The binder covers a mixed surface on a DUF6881 domain-containing protein from Hirschia, where aromatic and aliphatic side chains from strands and helices lie among polar, often charged loops. The target shown may be one domain of that protein.

Target sequence: MSAKYLRVMWHDTLPDEPMELYYEIQPTKCVTRMIEIFDDGIPYADSLEIALRRYPPPANKSCLCDGIFPSSDAYDILFQTSDFSYNEISKSQFDKLFMRANIKN

Starting design, a minibinder of 92 residues: NPPGRFRSEALFRQFFDEMARAIKEVVAGLEPARREHFEGLLRSVERAAARPGGQEVVVFLFNYALRGLRPHISEADFDRLHDINAARKALE

In silico complex, binder last:
Amino acid sequence: MSAKYLRVMWHDTLPDEPMELYYEIQPTKCVTRMIEIFDDGIPYADSLEIALRRYPPPANKSCLCDGIFPSSDAYDILFQTSDFSYNEISKSQFDKLFMRANIKN
Amino acid sequence: NPPGRFRSEALFRQFFDEMARAIKEVVAGLEPARREHFEGLLRSVERAAARPGGQEVVVFLFNYALRGLRPHISEADFDRLHDINAARKALE
């Protein structure tokens, strides 16, 4: 089984909030990498590795893996009850953007 | 039990009520545009909570809110919200 990659658009955001989000979602529903793109087009990458350096144990207050992504059978609920929309993308598309993104601190 | 699914509706409601109340208290101290934005997100959470099978969506949206709030609130307020969210795992 392999990871799934979603592009998510948030349609009603403040200027300092991301307009686009990209999620790497494992079969366990764990989000292991993500990318946030703001209204100026600048992408910021985050990952489990980056989050753990930011909040190392014992303080380990990483928000990345605590954000279990919903099962695919709940996508309709998520995208019907909020101002989000989505489409699937390839690992290659995700990796290309992730490698070019700034590191989120 | 799978992450984001609660052992009972009562335990889910307990978590939901505690987390929503805490977020509302923290959000009340934000500047008006940011407060209104997160209040809107909380309304989305409430809509998801009303749906059968919406528990995972509620958990995701609360996590999303915590991530978005973190740069704008005190460490103490974030730690409080984080602790409530971490305690959820005992209810799953």

Every structure and binding verdict here comes from computation, not experiment. Each round tests a substitution in the working design, meaning the best design so far.

Problem: G68, in binder helix 3, makes no steady contact with the target. True or false: relative to the working design, G68H is predicted to favor binding.

Solution: True. The histidine packs against target W10 and P18, while binder L61 gains contact with target F84. The ring probably fills space that glycine leaves empty, and replacing glycine may also steady the helix. G68H joins the working design.

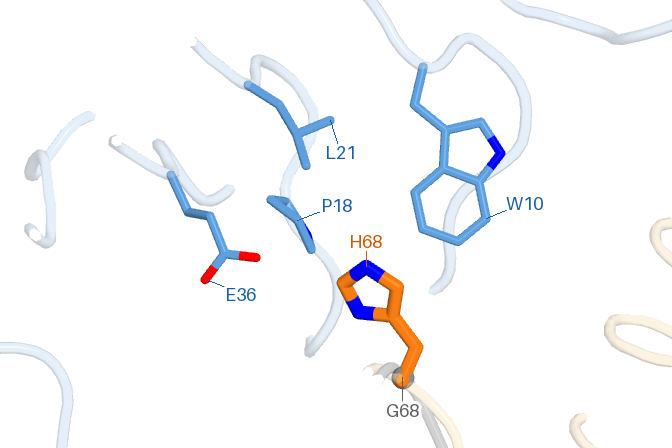
G68H near target W10 and P18, with the old side chain gray, the new one orange and target residues blue. In every panel, a dashed line is a polar contact in that particular model; some don't hold up in repeat predictions, and the text doesn't count them.

Problem: Binder F60, in helix 3, rests against target Y23, F69, P70 and L78. Is F60I tolerated without loss of predicted affinity?

Solution: No, the predicted loss is large. Isoleucine keeps F69 and P70 but loses Y23 and L78, and binder Y64 loses target F84. A shorter, branched side chain apparently cannot span this hydrophobic patch. F60 stays.

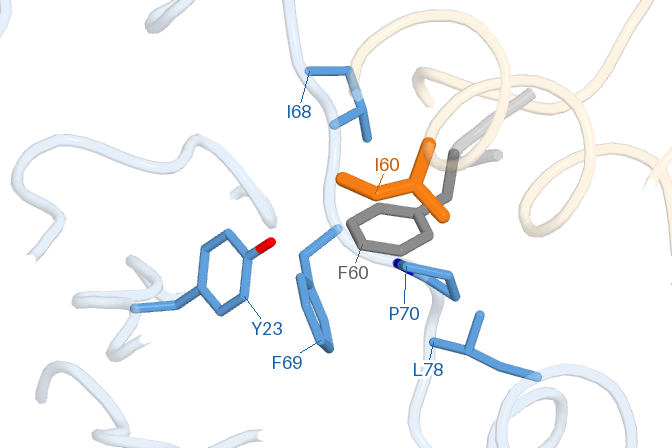
F60I among target Y23, F69, P70 and L78.

Problem: Binder R67, in helix 3, touches target M34 and forms salt bridges with E36 and D46, but lies near the positive R54 and K104. Is the R67K variant a stronger or weaker predicted binder than the working design?

Solution: Neither, it is about on par. Of those neighbors, lysine keeps only the bridge to E36 and the closeness to K104. Lost attraction may offset reduced repulsion. R67K is not kept.

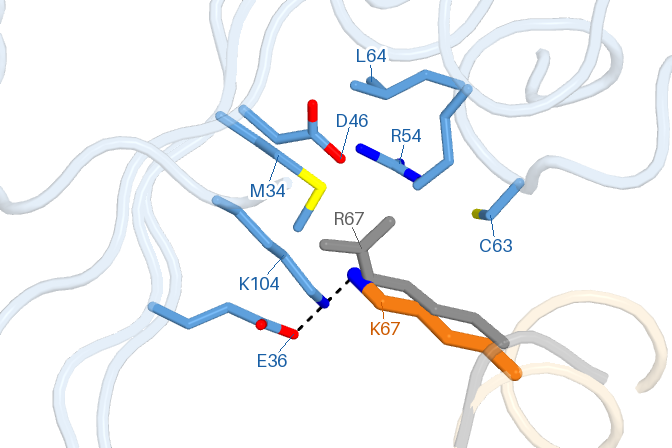
R67K with target M34, E36, D46, R54 and K104.

Problem: Binder E56, in helix 3, forms a salt bridge with target K29, packs against P70 and hydrogen bonds to S71. True or false: E56D would favor binding in the model.

Solution: False; it is predicted to disfavor binding. Aspartate makes the same contacts, so they do not explain the loss. Its shorter reach or poorer fit to a helix may matter. E56 stays.

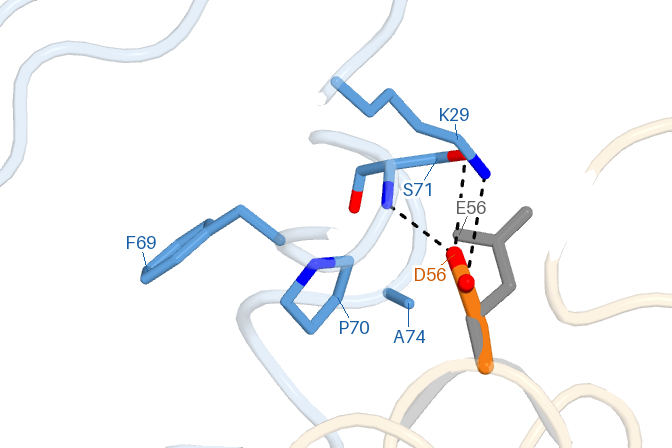
E56D beside target K29, P70 and S71.

Problem: Binder E75, in helix 4, only grazes target A59. Is E75D tolerated without loss of computed affinity?

Solution: Yes, with computed affinity about unchanged. Aspartate has no steady target contact, and this peripheral position probably contributes little with either acid. The substitution is set aside.

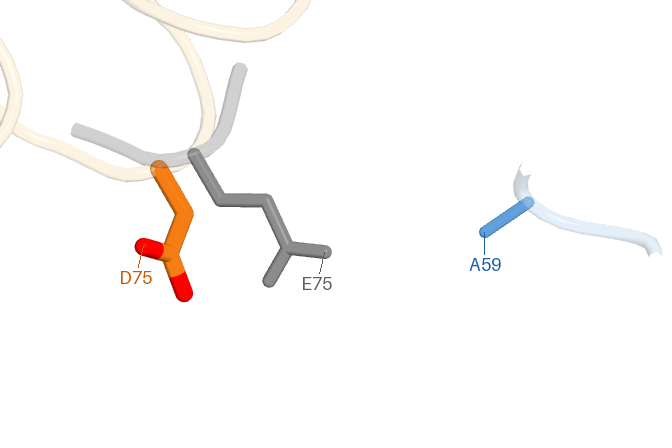
E75D near target A59.

Problem: Binder H82, in helix 4, lies against target K61 and S62 and hydrogen bonds to S62. Is the H82F variant predicted to bind more strongly or more weakly?

Solution: Neither, it comes out about level. Phenylalanine keeps only the K61 packing, while binder D83 gains a salt bridge to that lysine. The S62 hydrogen bonds seem dispensable or compensated. H82 stays.

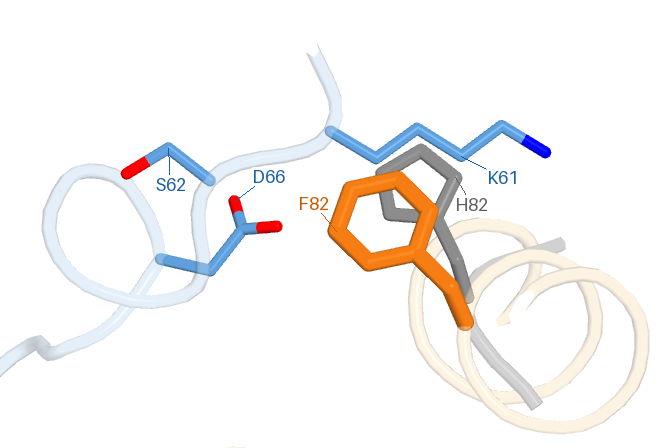
H82F beside target K61 and S62.

Problem: Binder H37, in helix 2, packs against target W10, D12, T13, L14 and E17, and hydrogen bonds to E17. True or false: H37Y is expected to favor binding.

Solution: False; predicted binding is essentially unaffected. Tyrosine loses D12 and the hydrogen bond but retains the other packing, and binder R34 gains a salt bridge to target E17. Either ring seems able to cover this patch. H37 stays.

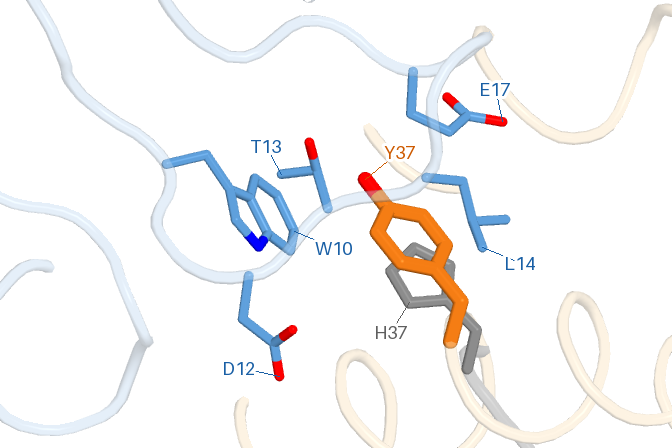
H37Y against target W10, D12, T13, L14 and E17.

Problem: In the working design, helix 4 residue F78 leans on target K61. Is F78Y tolerated without loss of predicted affinity?

Solution: Yes, predicted affinity holds about steady. Tyrosine hydrogen bonds to the backbone of target K61 and packs against C63. The new bond may merely replace one with water, bringing no net gain. F78Y is not carried forward.

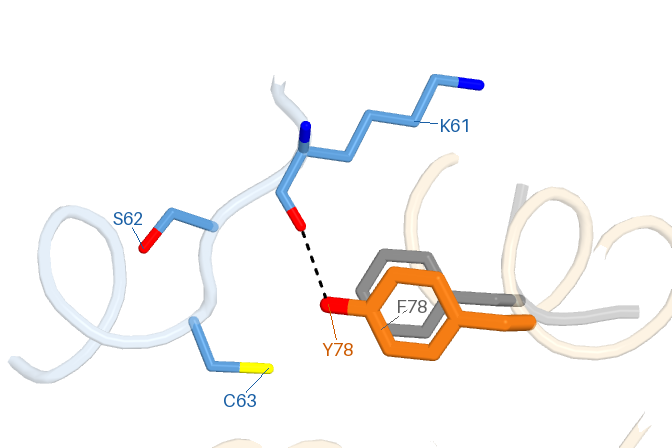
F78Y near target K61 and C63.

Problem: Binder R5, in the N-terminal loop, forms a salt bridge with target D73 but sits near the positive K29. Is the R5D variant a stronger or weaker binder in the model?

Solution: Neither, the prediction is about the same. Aspartate makes no steady target contact. An attraction and a repulsion disappear together, which may explain why even reversing the charge matters so little. R5 stays.

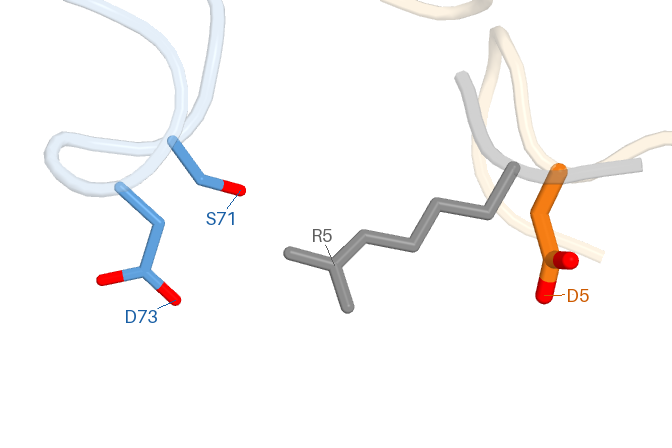
R5D near target S71 and D73.

Problem: Binder N63, in helix 3, just brushes target D66, G67 and I68. True or false: N63Q is predicted to favor binding.

Solution: False; computed binding hardly changes. The longer glutamine hydrogen bonds to the backbone of target D66 and I68 and packs against G67, but binder L61 loses target F84. These changes may cancel. N63 stays.

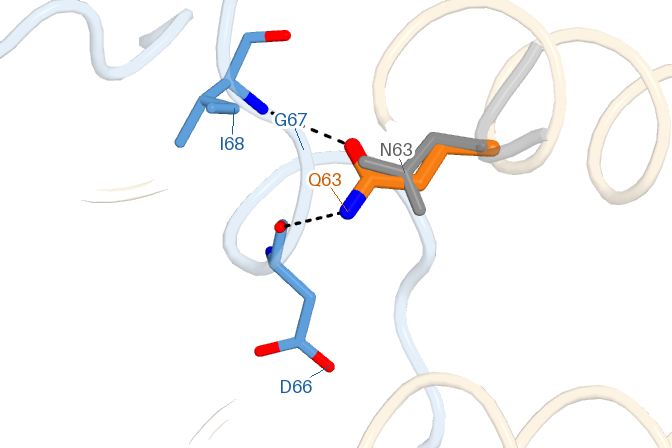
N63Q beside target D66, G67 and I68.

Problem: Binder H82 still packs against target K61 and S62, with hydrogen bonds to the serine. Is H82W tolerated without loss of modelled affinity?

Solution: Yes, with modelled affinity about unchanged. Like phenylalanine, tryptophan touches only target K61. This position appears to accept different rings without rewarding extra size, and histidine remains.

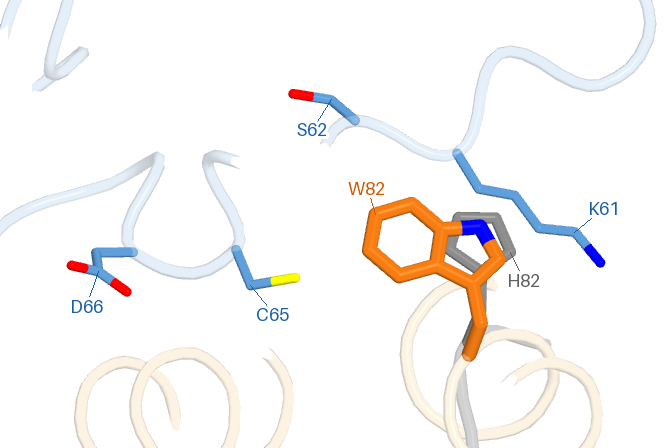
H82W beside target K61 and S62.

Problem: Binder H68, in helix 3, packs against target W10 and P18. Is the H68F variant a stronger or weaker predicted binder than the working design?

Solution: Neither, the two are about on par. Phenylalanine keeps both contacts and adds target E17. Ring packing therefore probably matters more here than histidine's polar nitrogens. H68 stays.

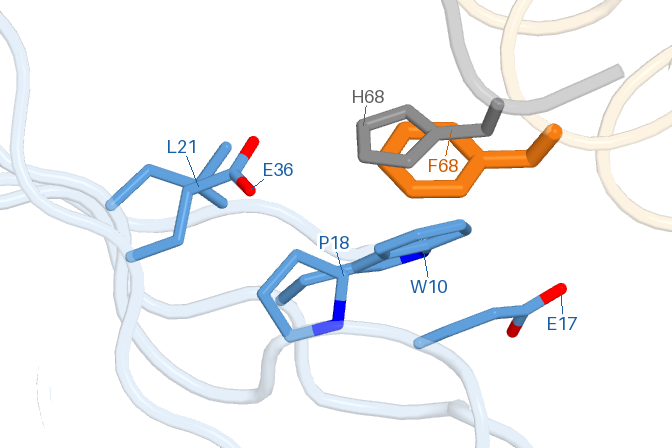
H68F with target W10, E17 and P18.

Problem: Binder S44, in helix 2, hydrogen bonds to the backbone of target T81 and touches S82. True or false: S44T would favor binding in the model.

Solution: False; binding is predicted to stay much the same. Threonine keeps S82 but loses the hydrogen bond, suggesting that this bond is not essential. S44T is set aside.

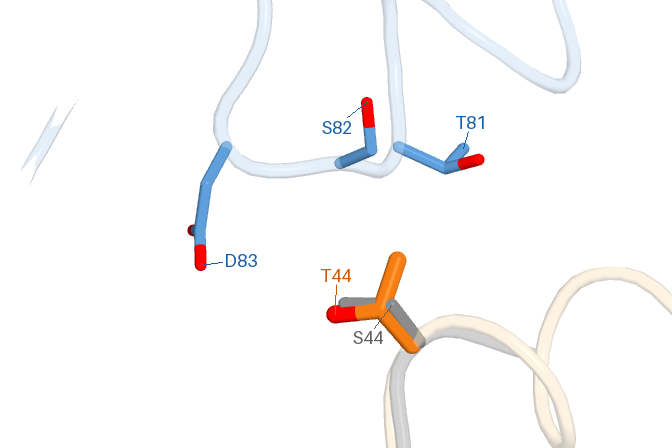
S44T beside target T81 and S82.

Problem: Binder A65, in helix 3, has no steady target contact. Is A65F tolerated without loss of predicted affinity?

Solution: No, predicted affinity falls. Phenylalanine does not reach the target either, so direct contacts offer no explanation. Its bulk may disturb the packing of the binder's own helices. A65 stays.

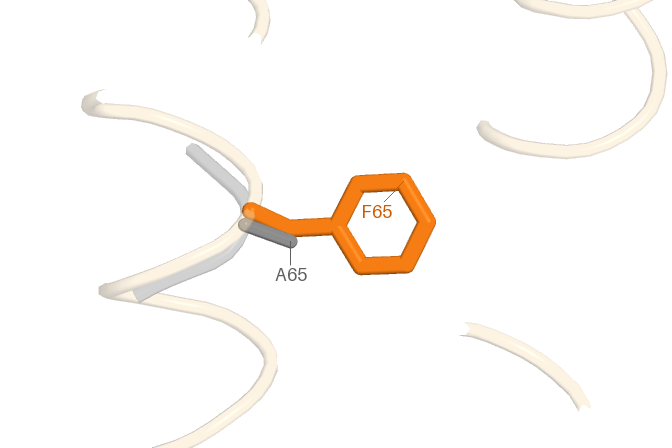
A65F, with no target residue close enough to be drawn.

Problem: Binder F60 still sits against target Y23, F69, P70 and L78. Is the F60W variant expected to bind more strongly or more weakly?

Solution: Neither, it is about level in the prediction. Tryptophan retains those contacts and reaches target F84 too. Together with F60I, this suggests that the patch needs a broad aromatic side chain, and that phenylalanine is already large enough. F60 stays.

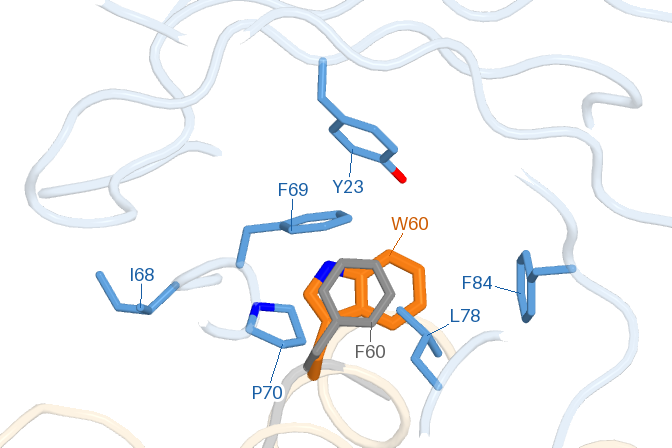
F60W among target Y23, F69, P70, L78 and F84.

Problem: Binder V57, in helix 3, nestles against target P70, I77 and L78. True or false: V57L is predicted to favor binding.

Solution: False; it strongly disfavors binding in the model. Leucine retains only L78. In binder helix 2, H37 loses target W10, and S44 loses T81 and S82. The longer side chain probably overfills a snug site and shifts the binder. V57 stays.

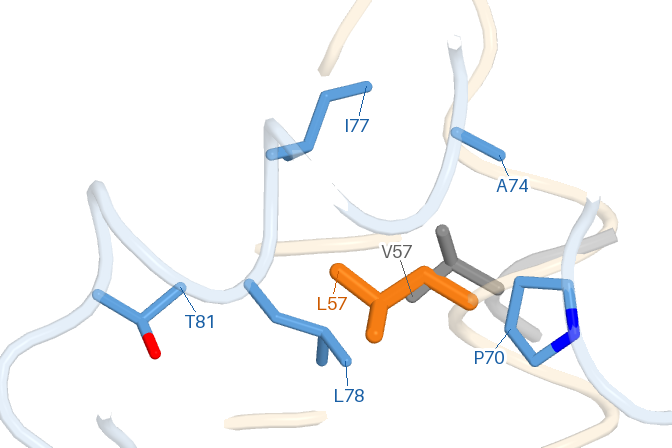
V57L near target P70, I77 and L78.

Problem: Binder R67 still touches target M34 and pairs with E36 and D46, close to the positive R54 and K104. Is R67A tolerated without loss of predicted affinity?

Solution: Yes, and predicted affinity even improves. Alanine gives up the salt bridges and packs against target C63. Binder N63 now packs against target C63 and G67 and hydrogen bonds to the C63 backbone. Removing a long, positive side chain, which lysine did not do, may ease repulsion and let helix 3 settle closer. R67A joins G68H in the working design.

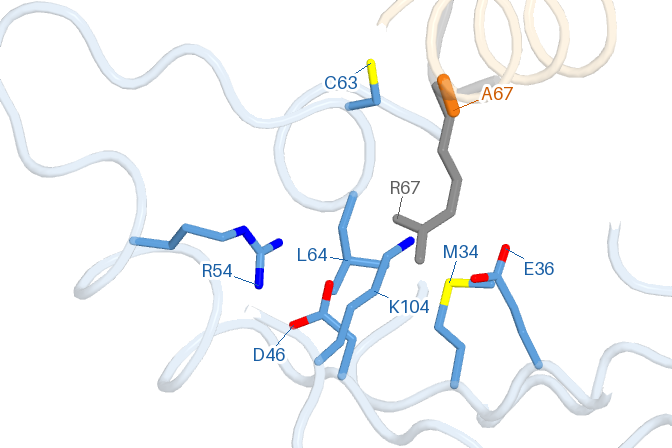
R67A with target E36, D46, R54, C63 and K104.

Problem: Binder F38, in helix 2, makes only glancing contact with target E17. Is the F38E variant a stronger or weaker predicted binder than the working design?

Solution: Much weaker, by the prediction. Glutamate places a negative charge beside target E17, and binder H37 loses target W10. Repulsion is a likely cause, and losing the ring may also loosen the binder's own packing. F38 stays.

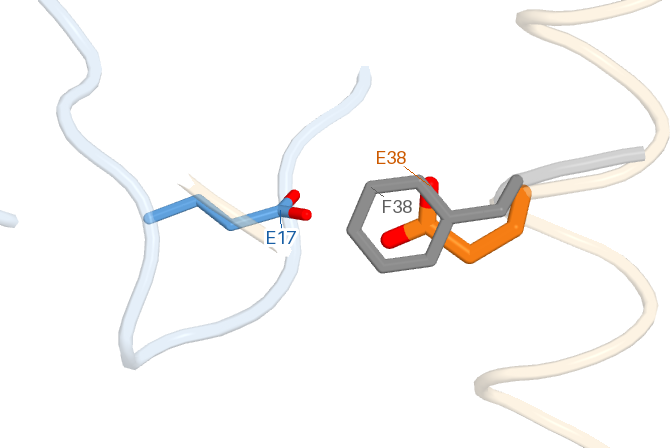
F38E near target E17.

The best design overall carries G68H + R67A. It is predicted to bind far better than the starting design, and its interface is modelled with confidence.

Final design: NPPGRFRSEALFRQFFDEMARAIKEVVAGLEPARREHFEGLLRSVERAAARPGGQEVVVFLFNYALAHLRPHISEADFDRLHDINAARKALE

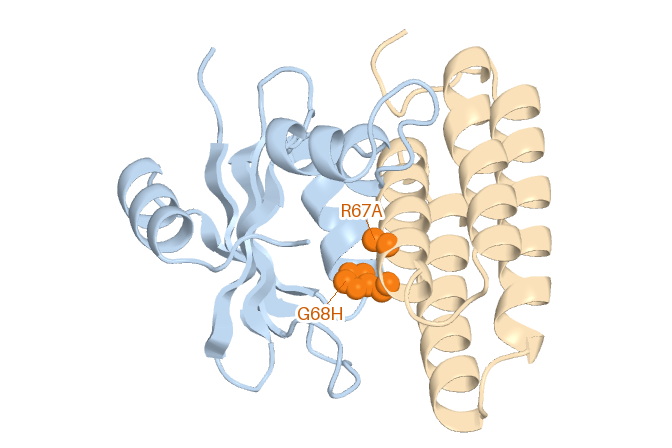
The final complex, with the target pale blue, the binder pale orange and the side chains that differ from the start shown as orange spheres.

The predictions favor an interface built around binder helix 3, with side chains shaped to each site. Position 60 wants a broad aromatic, phenylalanine or tryptophan, against target Y23, F69, P70 and L78. Position 57 wants compact valine against target P70, I77 and L78. Position 68 benefits from a ring over target W10 and P18, and position 56 prefers glutamate to aspartate beside target S71. At position 67, facing mixed target charges, alanine does better than arginine or lysine. Binder L61 and Y64 add hydrophobic packing, though neither was varied.

In helix 2, histidine or tyrosine at position 37 covers target W10, L14 and E17. Binder positions 5, 44, 63, 75, 78 and 82 accept the substitutions tried without predicted gain, even when new hydrogen bonds form. The predictions argue against isoleucine at 60, leucine at 57, a bulky ring at 65 and an acid at 38 beside target E17. The last two show that a residue with little or no target contact is not necessarily free to change.